Engineer: The target is an acyl carrier protein from Novosphingobium sp. B1. The site is largely helical and mixes exposed hydrophobic side chains with acidic ones. How does a nanobody cover the greasy parts without burying charges unpaired? Here are the sequences.

Target: MTLPDYITRYLRNPLICPRQDRITDPLATWSDLGMHDGARDLARWEIAMLIEDETGCPMIADDVIEKWETLADVAEAAMWFEGVVV

Starting nanobody: QVQLVESGGGLVQAGGSLRLSCAASGSTFIDYLVGWYRQAPGKQRELVAVIKSDGGTKYADSVEGRSTISSDNAKNTVYLQLSSLKPEDTAVYYCNALLVLLGPGETASEYWGQGTQVTVSS

Co-folded model of the target and the binder:
Amino acid sequence: MTLPDYITRYLRNPLICPRQDRITDPLATWSDLGMHDGARDLARWEIAMLIEDETGCPMIADDVIEKWETLADVAEAAMWFEGVVV
Amino acid sequence: QVQLVESGGGLVQAGGSLRLSCAASGSTFIDYLVGWYRQAPGKQRELVAVIKSDGGTKYADSVEGRSTISSDNAKNTVYLQLSSLKPEDTAVYYCNALLVLLGPGETASEYWGQGTQVTVSS
Repeated sequence: MTLPDYITRYLRNPLICPRQDRITDPLATWSDLGMHDGARDLARWEIAMLIEDETGCPMIADDVIEKWETLADVAEAAMWFEGVVV
Repeated sequence: QVQLVESGGGLVQAGGSLRLSCAASGSTFIDYLVGWYRQAPGKQRELVAVIKSDGGTKYADSVEGRSTISSDNAKNTVYLQLSSLKPEDTAVYYCNALLVLLGPGETASEYWGQGTQVTVSS
């Protein structure tokens, strides 16, 4: 699975993702990406909002978002919310 | 330097309402993601609500239906309106922002405020 382009563009900001070299690693965690302090929570929530906007699906719940630990988790979530058209 | 200042906290009875403010000084909210967090004594800090510069919002399940996040870009301020307050809403509330400052050089930065105390009595 690969990240959708709209998520990759978000992560291409070095202030959000200090480890730009890790964006292509599906097993990279938020810590592996070099995120600090509140950036991890904001990033997950903004990614959730990006998926909601792109897919038109209902609100993604907190407990779903909190389970996203790796970029593969995010890619899988994006595909799931796209439904059968991905 | 950009600084965030929270205000609007205080002591309020259960069922009451408060409006918290997060004002940026030293720059403007142009391309931003602002989050309100809270931290109760002995607990981990939790995200309460976020607002994006395009108007998009998202709320924690614990406050959905009784909170509203909004912005006034002319005043460089983001607001969090809390209503139907409960004793478990007692916490220090912080704002955190990822700001992109559009000037001669593009800058993206993360900023935190110092917090405002909300105390809800039963």

Analyst: That depends on the size and charge of each side chain it presents. All structures and binding outcomes here are computed rather than measured. Numbering runs sequentially along each chain and follows no antibody scheme.

Engineer: What does A108L do, in the binder's CDR3?

Analyst: Predicted binding is essentially unchanged. Alanine rests against target L15, and leucine also reaches I16. Meanwhile, binder Y37 and E110 lose hydrogen bonds to the target backbone, and binder L47 leaves target D41, which may cancel the gain. The starting design remains the current lead.

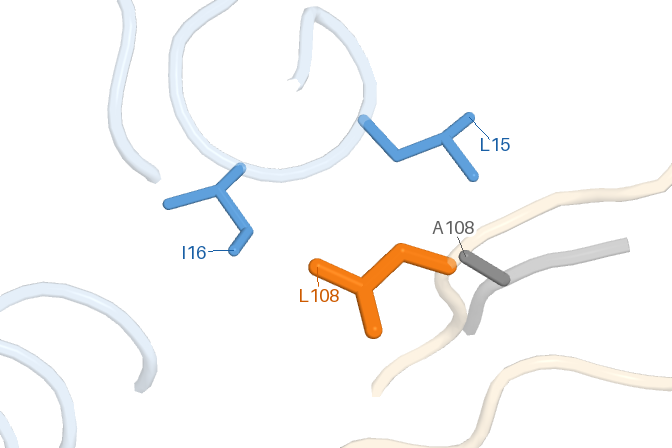
A108L beside target L15 and I16, with the old binder laid onto the new pose, the old side chain gray, the new one orange and target residues blue. In every panel, a dashed line is a polar contact in that particular model; only those that persist from model to model count as bonds in the text.

Engineer: And E110D, in the same loop?

Analyst: It is expected to help greatly. Glutamate hydrogen-bonds to the backbone of target A39, whereas the shorter aspartate only grazes target H36. Binder L98 gains contact with target A43, and binder A108 leaves L15. The loop may settle better, but these contacts do not explain so large a gain. This variant becomes the current lead, and D110 carries forward.

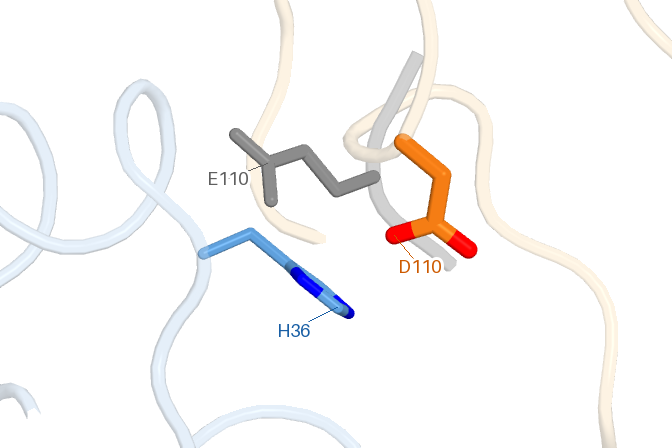
E110D beside target H36, with the old binder laid onto the new pose.

Engineer: How does T57W fare in CDR2?

Analyst: It underperforms the current lead in silico. Threonine and tryptophan both just brush target M49, so the large ring adds no useful packing. The contacts leave the loss itself unexplained.

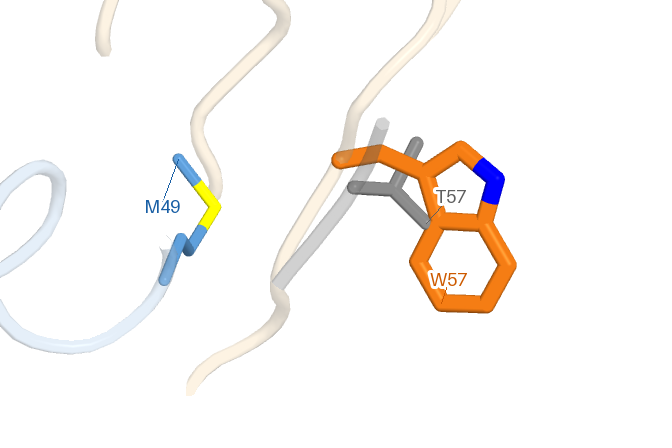
T57W with target M49.

Engineer: What about L98F in CDR3?

Analyst: Predicted affinity is much lower. Leucine fits against A39, L42 and A43 on a target helix. Phenylalanine keeps A39 but trades the others for I16 in a target loop, while binder D110 picks up target G38. A flat ring probably fits this helical surface less well than branched leucine.

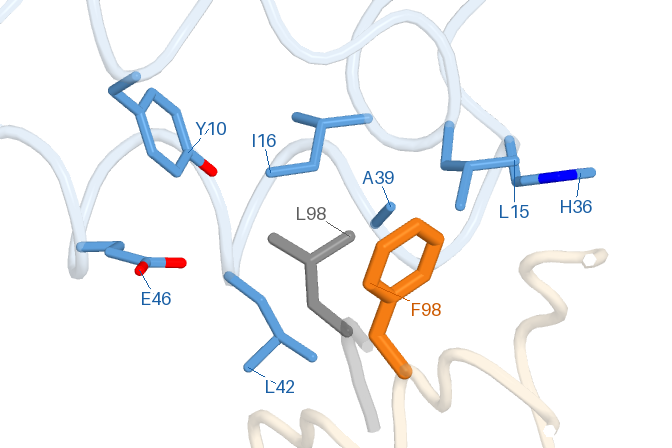
L98F among target Y10, L15, I16, H36, A39, L42 and E46.

Engineer: What happens with L33D in CDR1?

Analyst: It is predicted to be deleterious. Leucine lies against target L42 and E46. Aspartate gives up L42 and puts a negative charge beside E46, and binder K52 loses its salt bridge to that glutamate. Repulsion and lost packing plausibly outweigh the new contacts elsewhere.

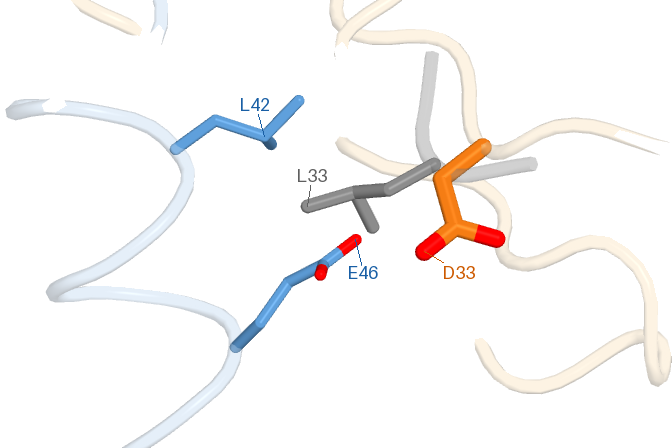
L33D with target L42 and E46.

Engineer: And G35P, also in CDR1?

Analyst: That substitution is expected to hurt badly. Proline presses on target L42, which glycine hardly reaches, but binder L98 comes away from target A39 and A43. The rigid ring may distort the backbone or displace better packing nearby.

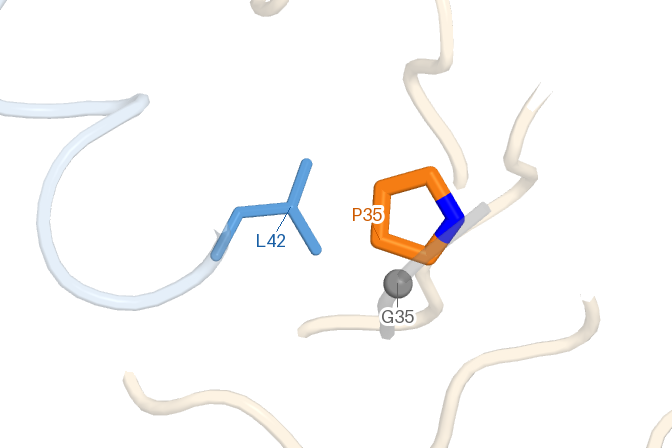
G35P next to target L42.

Engineer: What if the CDR3 aspartate loses its side chain, in D110G?

Analyst: Predicted binding is reduced. The light touch on target H36 disappears, and glycine makes no lasting contact, although binder W112 gains a hydrogen bond to target D37. Aspartate may help hold the loop's shape, which a flexible glycine would do poorly.

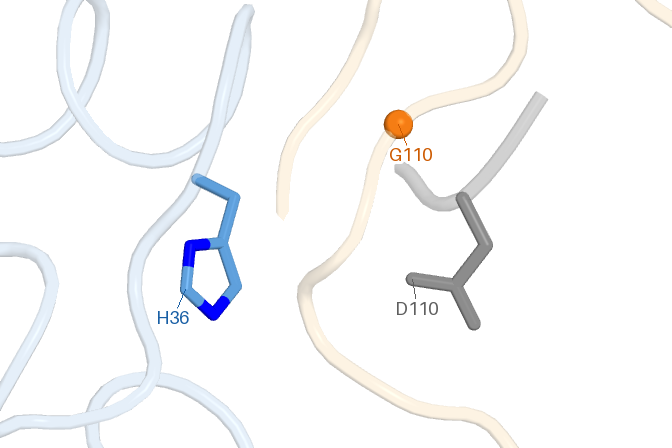
D110G near target H36.

Engineer: How does G56F do in CDR2?

Analyst: It underperforms by a wide margin in silico. Glycine sits at the edge of target M49, and with phenylalanine the complex has no reliable placement. The rigid ring may be awkward here, but there are no trustworthy contacts to confirm that.

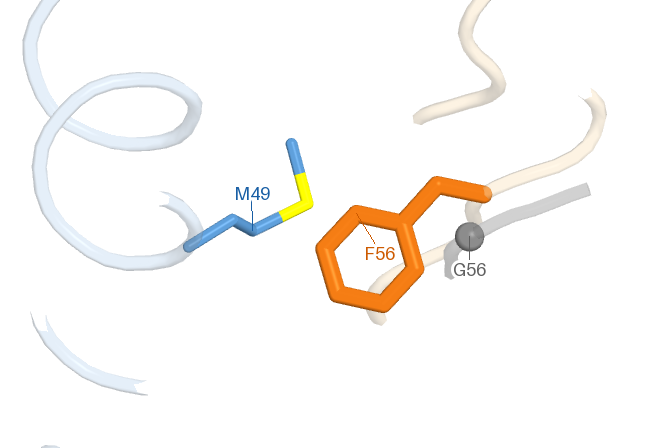
G56F near target M49.

Engineer: What does K58M do, further along CDR2?

Analyst: Predicted affinity falls sharply. Lysine lays its hydrocarbon stem on target W45 and M49, forms a salt bridge with target E52 and hydrogen-bonds to the backbone of target I60. Methionine is similarly slender but lacks the charged tip, and the binding arrangement becomes uncertain. This suggests that the stem alone is insufficient.

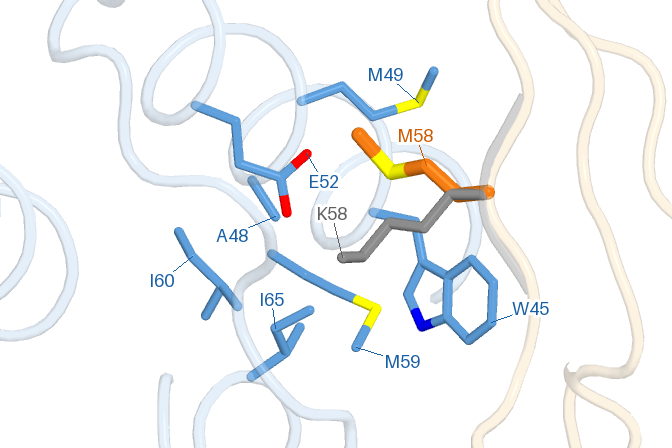
K58M, with the variant laid onto the earlier design's pose, among target W45, A48, M49, E52, M59, I60 and I65.

Engineer: And an aromatic there, K58F?

Analyst: It is predicted to be strongly deleterious, and no dependable pose emerges. A ring could in principle lie against target W45, but it cannot supply lysine's polar bonds to target E52 and I60.

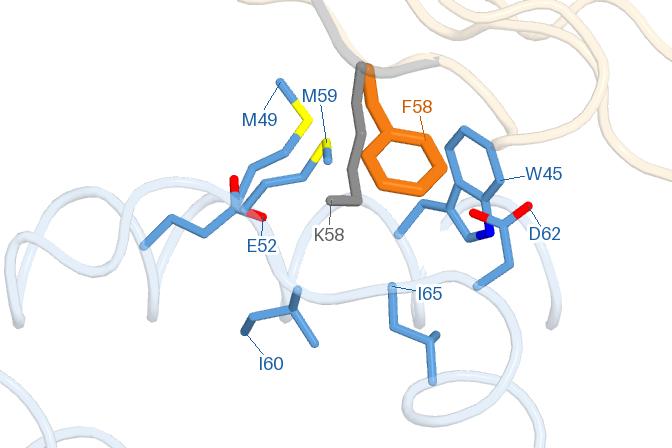
K58F, with the variant laid onto the earlier design's pose, among target W45, M49, E52, M59, I60, D62 and I65.

Engineer: What about V50W at the start of CDR2?

Analyst: Predicted binding is greatly reduced. Valine sits against target W45, which binder L47, K58 and A60 also surround. Tryptophan leaves the docking unresolved, probably because that enclosed space has no room for another indole.

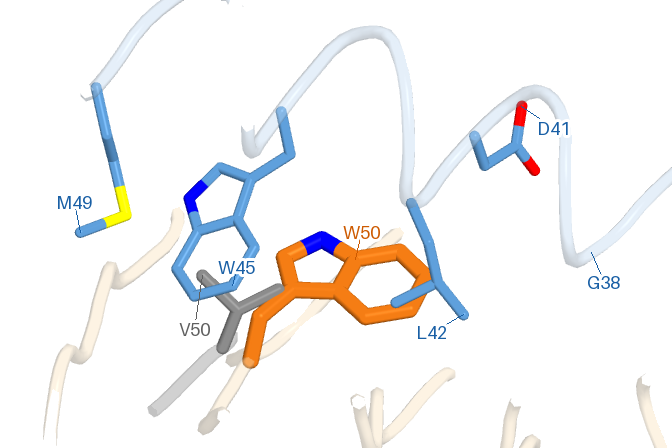
V50W among target G38, D41, L42, W45 and M49.

Engineer: Back in CDR1, how does L33M compare?

Analyst: It is predicted to be neutral. Methionine preserves leucine's contacts with target L42 and E46 and extends to W45. A flexible, uncharged chain of similar size seems acceptable, but the extra reach brings no clear benefit, so L33 stays.

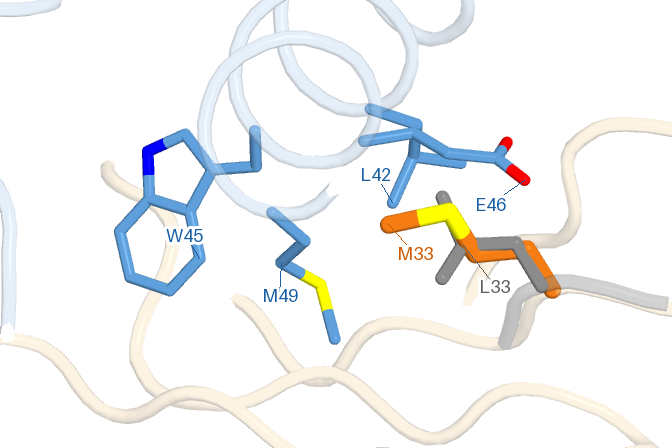
L33M with target L42, W45, E46 and M49.

Engineer: And Y59F in CDR2?

Analyst: Predicted affinity is about the same. Tyrosine skims target W45 and D62, and phenylalanine skims only W45, so the hydroxyl appears dispensable. Binder S109 gains hydrogen bonding to target H36 without an overall advantage, and the current lead keeps Y59.

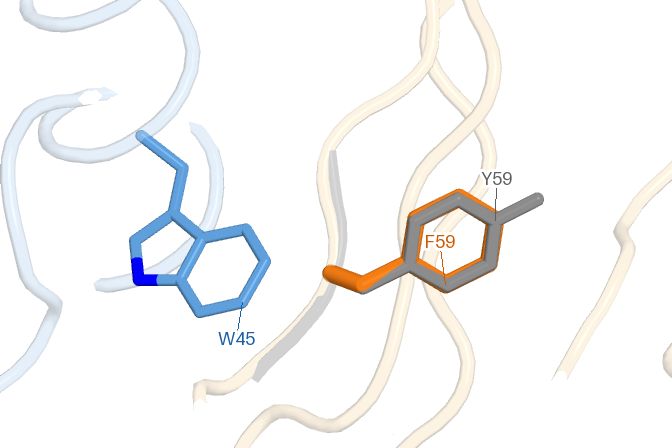
Y59F beside target W45.

Engineer: What does reversing a CDR2 charge do, with K58E?

Analyst: It is expected to hurt severely. The pose is too uncertain to read, but glutamate would put an acid where lysine pairs with target E52. Methionine, phenylalanine and glutamate all lack lysine's ammonium group, the likeliest common cause of their losses.

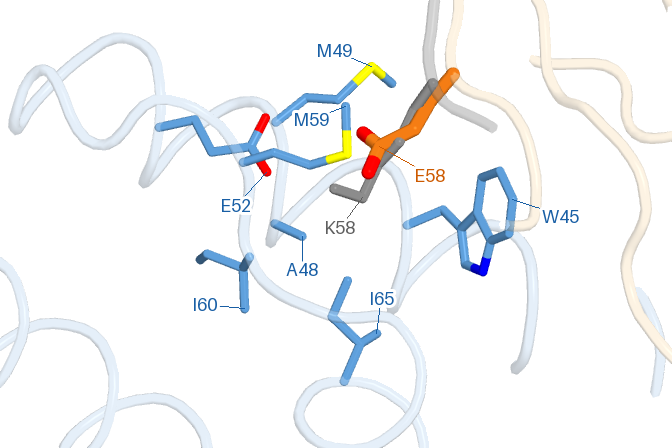
K58E among target W45, A48, M49, E52, M59, I60 and I65.

Engineer: How does L98Y fare in CDR3?

Analyst: It underperforms heavily in silico. Tyrosine hydrogen-bonds to the backbone of target L15 and I16 and contacts I16 and A39, while binder A108 regains L15. Like phenylalanine, though, it abandons target L42 and A43. The new bonds apparently cannot repay that lost fit.

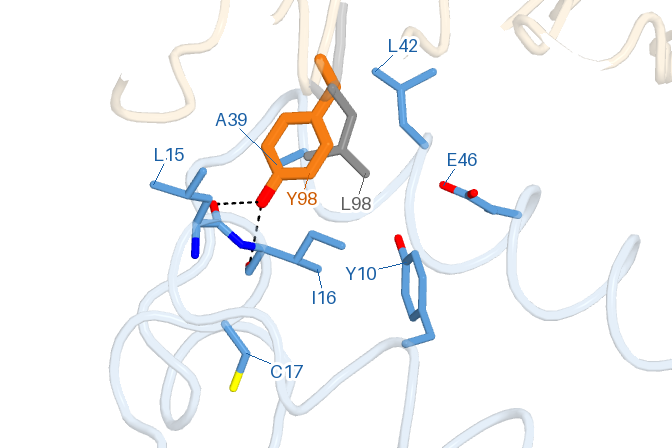
L98Y among target Y10, L15, I16, C17, A39, L42 and E46.

Engineer: And L98W?

Analyst: Predicted binding is far weaker, with no credible pose to inspect. Every aromatic tried here does much worse than leucine, suggesting that the surface around target A39 and L42 needs a compact aliphatic shape.

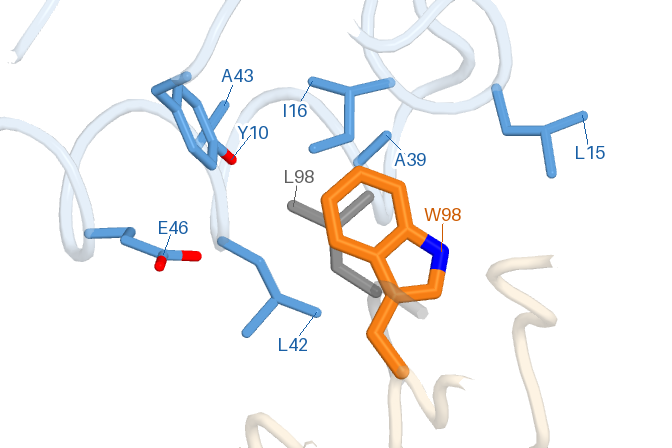
L98W among target Y10, L15, I16, A39, L42, A43 and E46.

Engineer: What does G56R do in CDR2?

Analyst: Predicted binding is improved. Where glycine scarcely meets target M49, arginine lies along it and forms salt bridges with target E52 and D53. Binder D61 also stops packing against target D62. Given the phenylalanine result, flexibility and positive charge probably matter more than bulk. This variant becomes the current lead, carrying both D110 and R56.

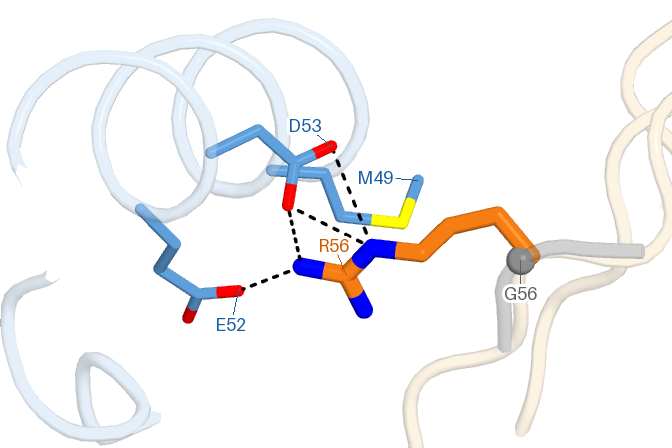
G56R with target M49, E52 and D53.

Engineer: How does L33Y do in CDR1?

Analyst: Predicted affinity is far lower than the current lead's. Leucine's place against target L42 and E46 may be too tight for a rigid ring, though the variant has no well-defined pose to show it. Of the residues tried, only leucine and methionine seem to suit this position.

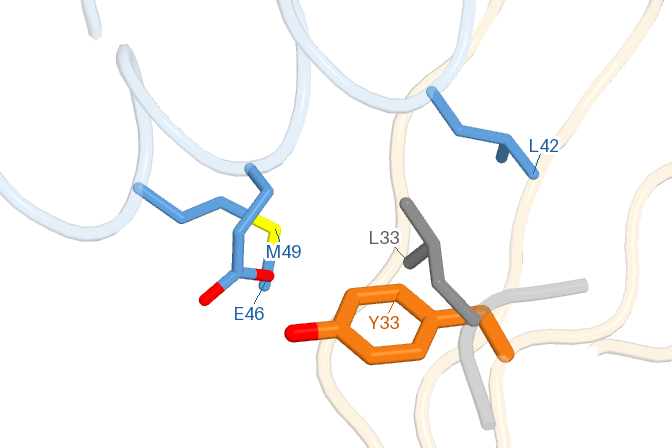
L33Y near target L42, E46 and M49.

Engineer: Which design comes out best overall?

Analyst: E110D+G56R, whose predicted binding is much improved over the start, although its modelled interface is only moderately confident.

Final nanobody: QVQLVESGGGLVQAGGSLRLSCAASGSTFIDYLVGWYRQAPGKQRELVAVIKSDGRTKYADSVEGRSTISSDNAKNTVYLQLSSLKPEDTAVYYCNALLVLLGPGETASDYWGQGTQVTVSS

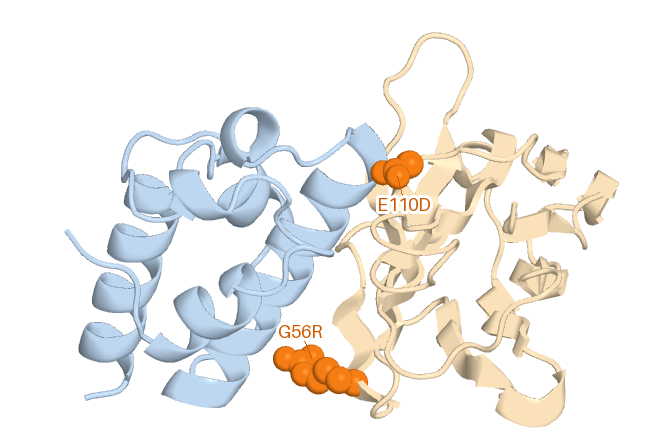
The whole final complex, with the target pale blue, the binder pale orange and the side chains that differ from the start as orange spheres.

Engineer: So what does this target want from a binder?

Analyst: The predictions favor modestly sized aliphatic side chains over its hydrophobic center. Binder L33 and L98 cover target L42, and binder L47 and V50 cover W45. At the margins, binder L99 and L101 meet the target's L15 loop, and framework Y37 hydrogen-bonds to the backbone of target G38.

For the acids, the predictions favor long, positive side chains whose stems can also rest on target M49. Binder K52 pairs with target E46, K58 with E52, and R56 with E52 and D53. At binder position 110, aspartate is preferred to glutamate or glycine, for reasons the contacts leave unclear.

On the binder, they argue against acids at 33 or 58, losing the positive charge at 58, proline at 35, and the aromatics tried at 33, 50, 56, 57 and 98. Extra contacts are not expected to help when they displace packing that already fits.